Target, the molybdopterin synthase sulfur carrier subunit from Solimonas: MQITFEFWGALRRAAGGDERTLALPAGAGSIGDALEALADAIPALGEYLETTAVAQGDRLLLRTEELEDGMRLALLPPVAGG

Starting design, a 90-residue minibinder: QKLLSSKKRKRLRILKKKFKEYRKEFLKPFPDEEAKETFDLLEQAVIEAFEEKLPEDISDEEFEKELEKALTKFQQLFFSFIKKEYKKAQ

Folding the sequences together gives this model.
Amino acid sequence: MQITFEFWGALRRAAGGDERTLALPAGAGSIGDALEALADAIPALGEYLETTAVAQGDRLLLRTEELEDGMRLALLPPVAGG
Amino acid sequence: QKLLSSKKRKRLRILKKKFKEYRKEFLKPFPDEEAKETFDLLEQAVIEAFEEKLPEDISDEEFEKELEKALTKFQQLFFSFIKKEYKKAQ
Repeated sequence: MQITFEFWGALRRAAGGDERTLALPAGAGSIGDALEALADAIPALGEYLETTAVAQGDRLLLRTEELEDGMRLALLPPVAGG
Repeated sequence: QKLLSSKKRKRLRILKKKFKEYRKEFLKPFPDEEAKETFDLLEQAVIEAFEEKLPEDISDEEFEKELEKALTKFQQLFFSFIKKEYKKAQ
């Protein structure tokens, strides 16, 4: 399963780019699982992800929602980062 | 205390539980009062539509379809608000 993460705001600097595609384990089932895999791949993101909202297309998602192969997930950290 | 009112109460509880999940997740990055007020207004609009518009005798399958439709719209409307907040911060 491949998932593409789009990084908004401070996440771009923490991730070193605008986006990252990861191949996730076959057992990954939720958005939350995808975020855990992302934090494993890019540890600098770990501290931000607890306060990050997730979106797909034109809607926000819950972490409990089901992953689908090829999803493109926008990651929205707090805007008040001084 | 009707049998239909019991079913309606269960369905409203499902809806309100879903909004508790949304509040927990969607307001994490936006703790300001405007975001909270917008969330509350949109949530109330959905709840009122279900109380006034949705017949109590619809099947569980039809309820699930209407629930998914309403929740998807809420997710879209709140994200539209969030995108405006990001533009203001730039």

The site centres on a target loop in which Leu60, Leu61 and Leu62 lie among the charged residues Asp58, Arg59, Arg63 and Glu65. Beside it is a mostly nonpolar surface that includes Trp8, Ala53, Ala55 and the stretch from Leu76 to Val79. The binder meets both regions mainly through its first and third helices. All structures and effects on binding described here are computed, and none has been tested experimentally. Each candidate is made from, and compared with, the best design so far, called the baseline.

The binder is first altered by E25T and F30D, and its predicted grip on the target is greatly loosened. In the baseline, binder Glu25 lies against target Leu62 and forms a salt bridge with Arg63, while binder Phe30 touches target Val79. The candidate cannot be placed reliably, so its contacts are unknown, although losing either the charge pair or the aromatic contact could be costly.

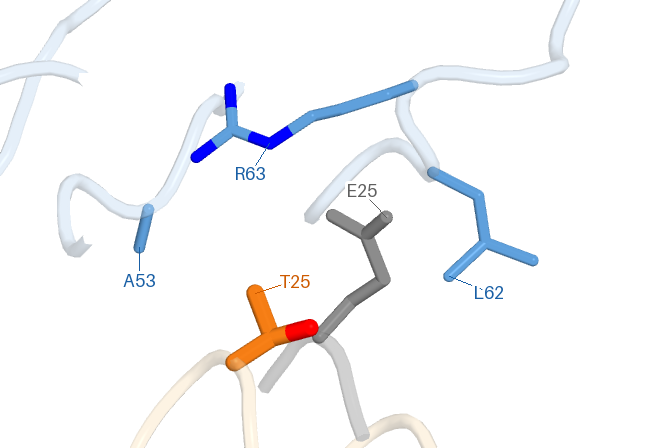
E25T is shown with target Ala53, Leu62 and Arg63, with the old side chain in gray, the new one in orange and target residues in blue. These views use one predicted model apiece and draw its polar contacts as dashes; the text goes by what most predictions agree on, which may be fewer bonds.

As a variant of the baseline, the candidate carrying E25A, F26M and T72I is predicted to be a far weaker binder. It gives up the Glu25 charge and the ring of binder Phe26, which rests on target Leu60, Leu61 and Leu62; binder Thr72 only grazes target Arg59. No dependable complex emerges, and the three effects cannot be separated.

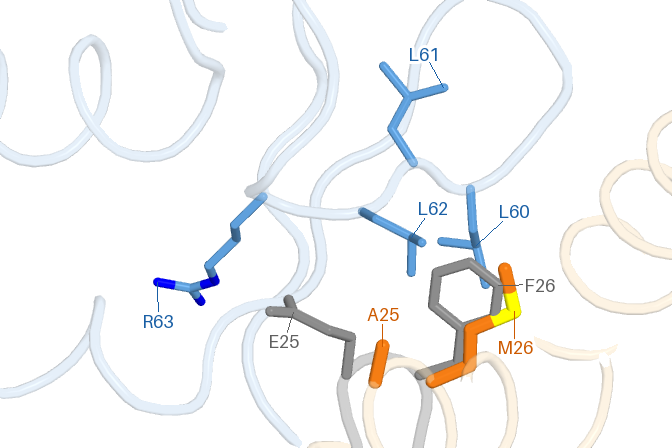
F26M and E25A are shown with target Leu60, Leu61, Leu62 and Arg63.

The combination of Q76Y and F78V is expected to leave the binder much less able to bind. On the third helix, Tyr76 touches target Asp58 and Arg59 but lacks the glutamine's hydrogen bond to Asp58. Binder Val78 still reaches target Leu60, though with a smaller side chain. These changes seem to outweigh new contacts from binder Ile82 to target Leu60 and from binder Lys83 to target Asp58.

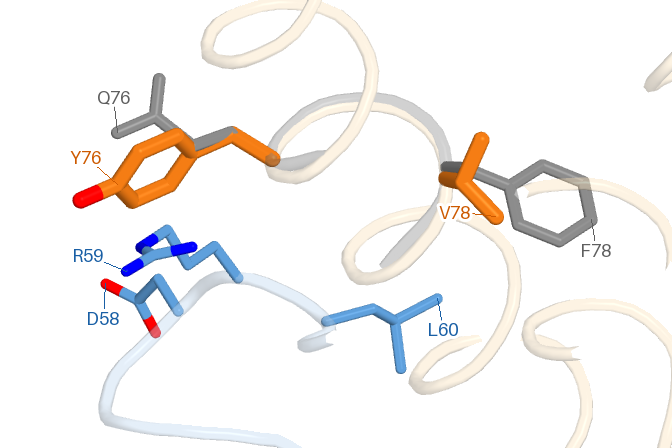
Q76Y and F78V are shown with target Asp58, Arg59 and Leu60.

If Y22M and E43K are made, binding is predicted to be better. Binder Met22, on the first helix, lies against target Leu62 as the tyrosine does, while position 43, on the second helix, has no lasting target contact in either form. A flexible nonpolar chain may fit the leucine better, but the contacts do not explain the gain, and binder Gln75 even loses its hold on target Arg59. Both mutations enter the baseline.

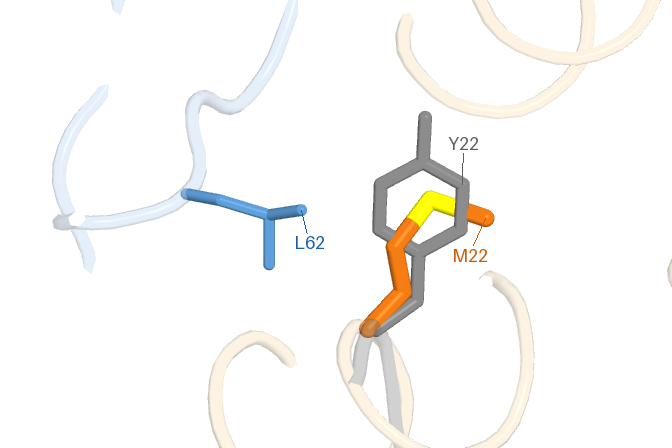
Y22M is shown with target Leu62.

In the modelling, F79T with Y86V appears to compromise binding severely. Binder Phe79 spans target Ala55, Asp58, Arg59, Leu60 and Leu76. Binder Tyr86 covers target Trp8, Leu76, Pro77 and Val79 and forms a hydrogen bond to the Pro77 backbone. The candidate has no convincing placement, plausibly because two short, branched side chains cannot cover so broad a surface.

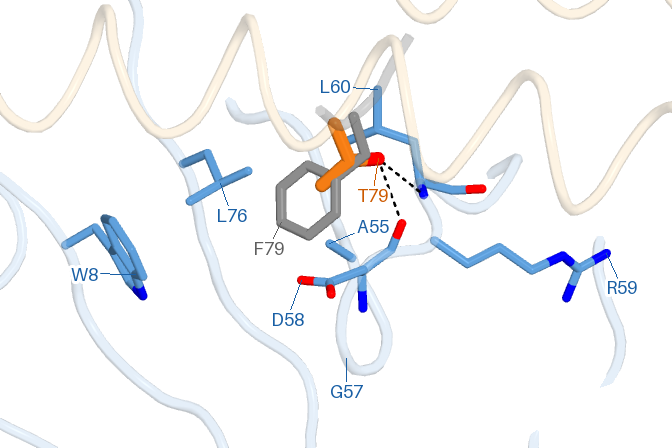
F79T is shown with target Trp8, Ala55, Gly57, Asp58, Arg59, Leu60 and Leu76.

The binder is next altered by M22Y and Q75I, which sharply loosens its modelled grip. The first mutation restores the original tyrosine. The second replaces binder Gln75, which forms hydrogen bonds to target Glu65 and the Leu60 backbone. An isoleucine side chain cannot make such bonds, which makes it a reasonable suspect, but the bound arrangement is too uncertain to confirm this.

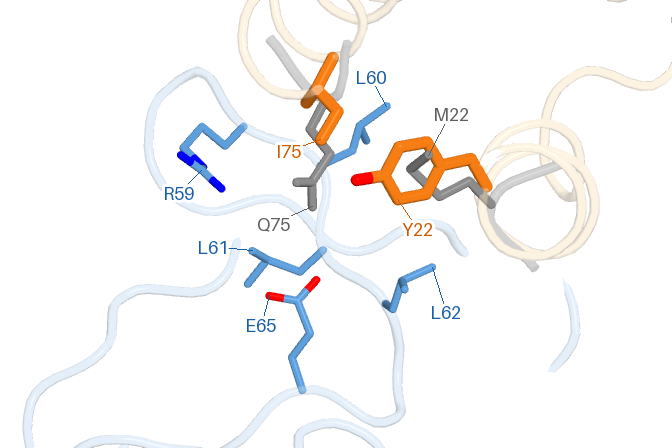
Q75I and M22Y are shown with target Arg59, Leu60, Leu61, Leu62 and Glu65.

Relative to the baseline, the candidate with E25S, Q75E and Q76I is computed to be a much weaker binder. The mutations remove the side chains that form the salt bridge to target Arg63 and a hydrogen bond to target Asp58, and may bring a negative charge close to target Glu65. Any of these could contribute, as the new interface is unresolved.

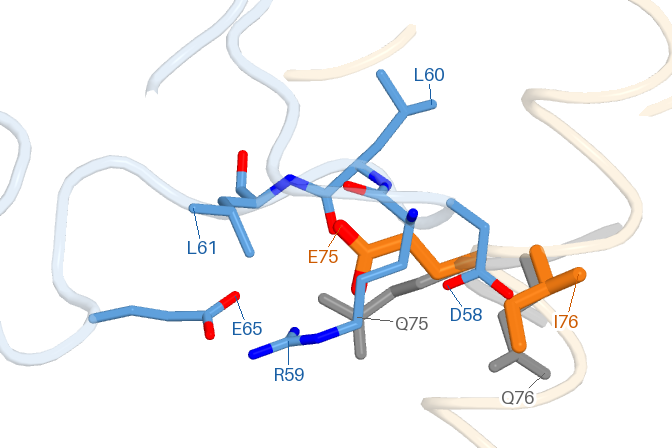
Q75E and Q76I are shown with target Asp58, Arg59, Leu60, Leu61 and Glu65, with the candidate superimposed on the baseline pose.

Together, F26Y, Q75M and I82S are predicted to leave the binder far less able to engage the target. They add a hydroxyl near the target's three leucines, remove the amide of binder Gln75, and put a polar residue where binder Ile82 brushes target Leu60 and Leu76. Polarity thus seems mismatched at several points, although no trustworthy pose is available to test the idea.

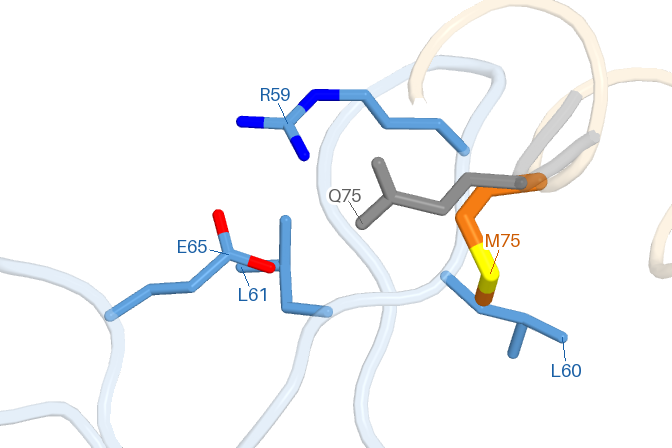
Q75M is shown with target Arg59, Leu60, Leu61 and Glu65, with the candidate superimposed on the baseline pose.

If F26W, K28A and P29V are introduced, better binding is expected. Binder Trp26 keeps the contacts with all three target leucines and adds a hydrogen bond to the Leu61 backbone, as its indole NH allows. Binder Ala28 gives up the lysine's contacts with target Glu50 and Thr51, but also removes a positive charge from beside Arg63. Binder Val29 retains target Ala53 and Pro78 and exchanges Pro77 for Thr51 and Thr52. Elsewhere, binder Phe30 gains target Ala53, and binder Gln75 regains target Arg59. No single mutation can be credited, and all three join the baseline.

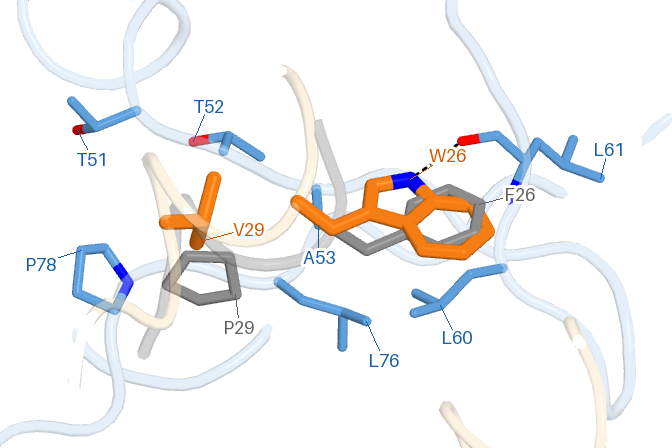
P29V and F26W are shown with target Thr51, Thr52, Ala53, Leu60, Leu61, Leu76 and Pro78.

By computation, Q75G with Q76R appears to impair binding greatly. Binder Gly75 only skims the target loop, losing the hydrogen bonds to Arg59, Leu60 and Glu65. Binder Arg76 forms a salt bridge with target Asp58, which apparently does not compensate in this candidate.

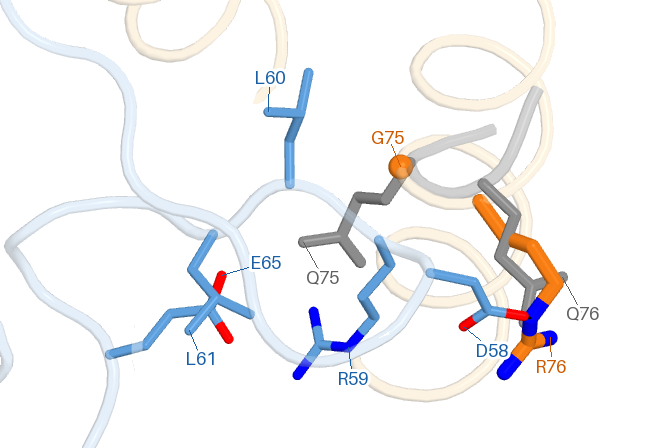
Q75G and Q76R are shown with target Asp58, Arg59, Leu60, Leu61 and Glu65.

When the binder is altered by F30L and A89G, its predicted hold becomes much looser. In the loop after the first helix, Leu30 keeps target Val79 but loses Ala53, and neighbouring binder Val29 loses target Thr51, Thr52 and Pro78. Binder Ala89 has only marginal contact to give up. This suggests that the Phe30 ring helps seat this end of the helix, though the mutation is not tested alone.

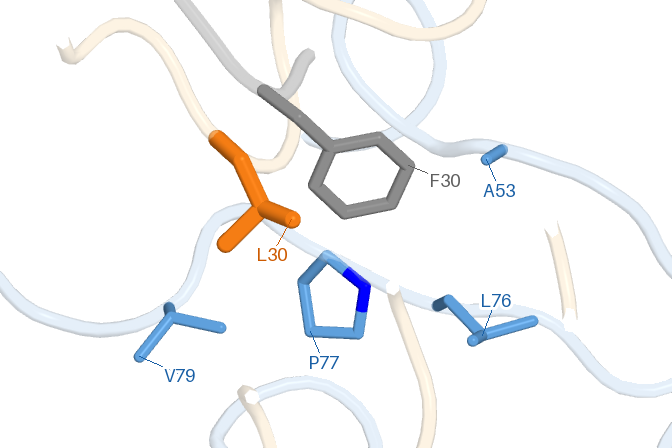
F30L is shown with target Ala53, Leu76, Pro77 and Val79.

As a variant of the baseline, the candidate bearing V29A, Q76L and A89G is a far weaker binder in the prediction. Binder Ala29 reaches only target Ala53, and so seems too small to fill the space that valine occupies. The new leucine at binder position 76 touches target Asp58 and Arg59, and binder Gly89 remains peripheral. The backbone-to-backbone hydrogen bond between binder Gln75 and target Leu60 also disappears, hinting at a wider shift.

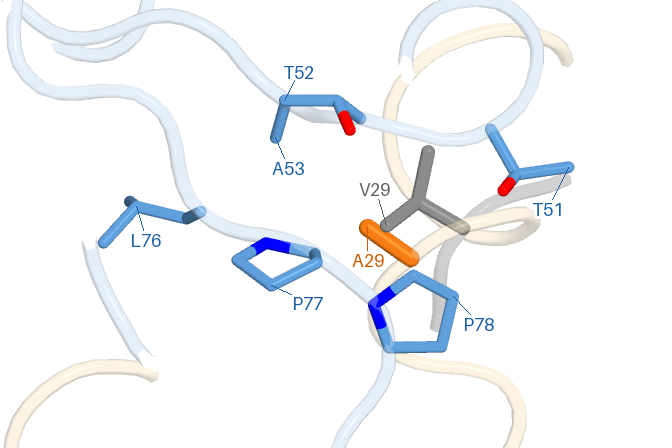
V29A is shown with target Thr51, Thr52, Ala53, Leu76, Pro77 and Pro78.

The mutations M22A, T72G and Q76R are expected to leave the binder less able to bind. Binder Ala22 scarcely reaches target Leu62, and binder position 72 remains at the fringe of target Arg59. Binder Arg76 touches target Asp58 and Arg59, here without a salt bridge. Reduced nonpolar contact may be responsible, as may the flexibility of glycine within a helix.

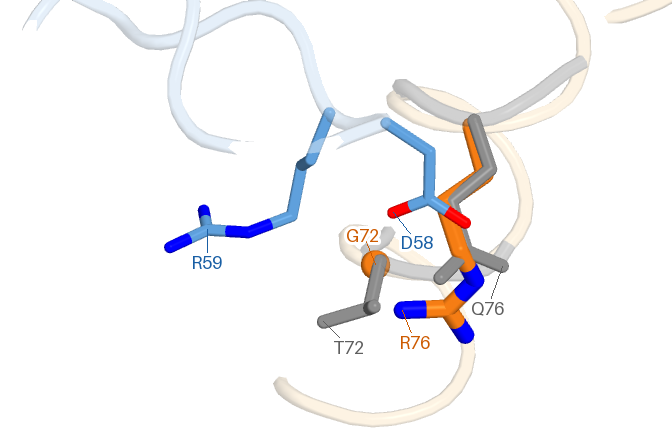
Q76R and T72G are shown with target Asp58 and Arg59.

If R13Q and Q75G are made, binding is predicted to be much poorer. Binder position 13 makes no sustained contact before or after, whereas Gly75 again loses the hydrogen bonds to target Arg59, Leu60 and Glu65. The change at position 75 is therefore the likelier cause.

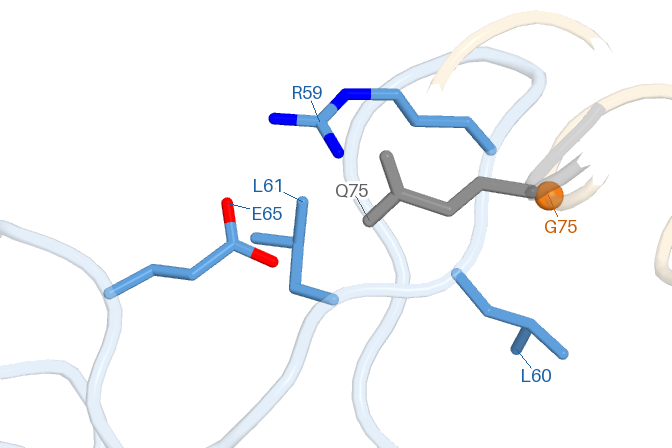
Q75G is shown with target Arg59, Leu60, Leu61 and Glu65.

As modelled, F78L with E85L appears to compromise binding heavily. Binder Phe78 rests on target Leu60, while binder Glu85 only brushes target Val79. The candidate's position on the target is uncertain. The result resembles that of the candidate containing F78V and is consistent with a preference for the larger ring, though neither substitution is isolated.

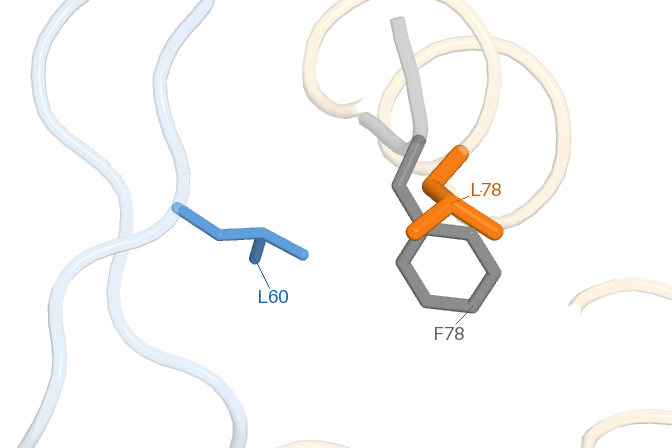
F78L is shown with target Leu60.

The binder is altered by K18L, Q75G and Q76R, and its predicted grip stays about as it was. Here binder Gly75 keeps the backbone-to-backbone hydrogen bond to target Leu60, and binder Arg76 forms a salt bridge with target Asp58. Binder Leu18 lightly touches target Leu62, with which the lysine has no steady contact, and binder Leu71 gains target Leu62 and Glu65. Only K18L distinguishes this candidate from the much poorer one with Q75G and Q76R, so it accounts for the recovery in this background, perhaps by changing how the binder sits. The mutations are not carried forward.

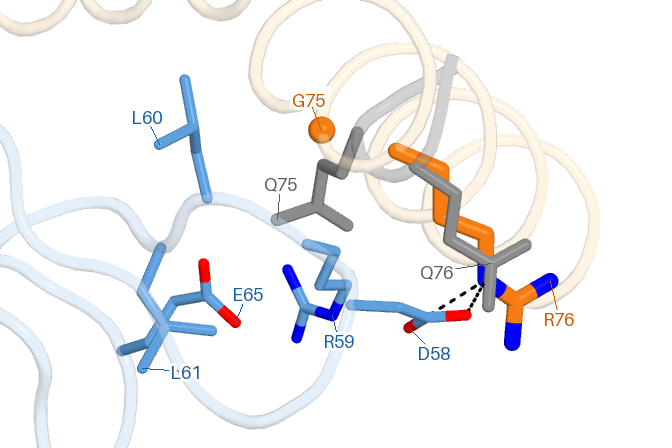
Q75G and Q76R are shown with target Asp58, Arg59, Leu60, Leu61 and Glu65.

The best design overall carries Y22M, F26W, K28A, P29V and E43K. Its interface is modelled with confidence, and it is predicted to bind far better than the starting design.

Final sequence: QKLLSSKKRKRLRILKKKFKEMRKEWLAVFPDEEAKETFDLLKQAVIEAFEEKLPEDISDEEFEKELEKALTKFQQLFFSFIKKEYKKAQ

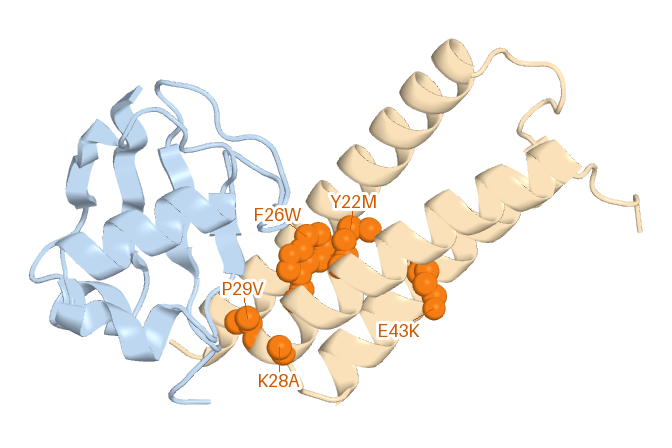
The whole final complex is shown with the target in pale blue, the binder in pale orange and the side chains that differ from the start as orange spheres.

The predictions favor a binder that covers the target's nonpolar surfaces with substantial side chains. Over the target's leucine loop, these are binder Met22, Trp26 and Phe78, with the tryptophan also bonding to the target backbone. Around target Ala53, Pro78 and Val79, they are binder Val29 and Phe30, and toward target Trp8 and Leu76 they are the rings of binder Phe79 and Tyr86. The favored polar contacts come from a glutamate at binder position 25, facing target Arg63, and a glutamine at 75, bonding to target Arg59, Glu65 and the Leu60 backbone. Replacement of that glutamine is tolerated only as glycine accompanied by K18L and Q76R, where the backbone bond survives.

The predictions weigh against shrinking the nonpolar anchors or removing the acid at binder position 25, and possibly against a positive charge at binder position 28, beside target Arg63. Because every candidate combines mutations, these preferences are better supported as a pattern than as rules for individual positions.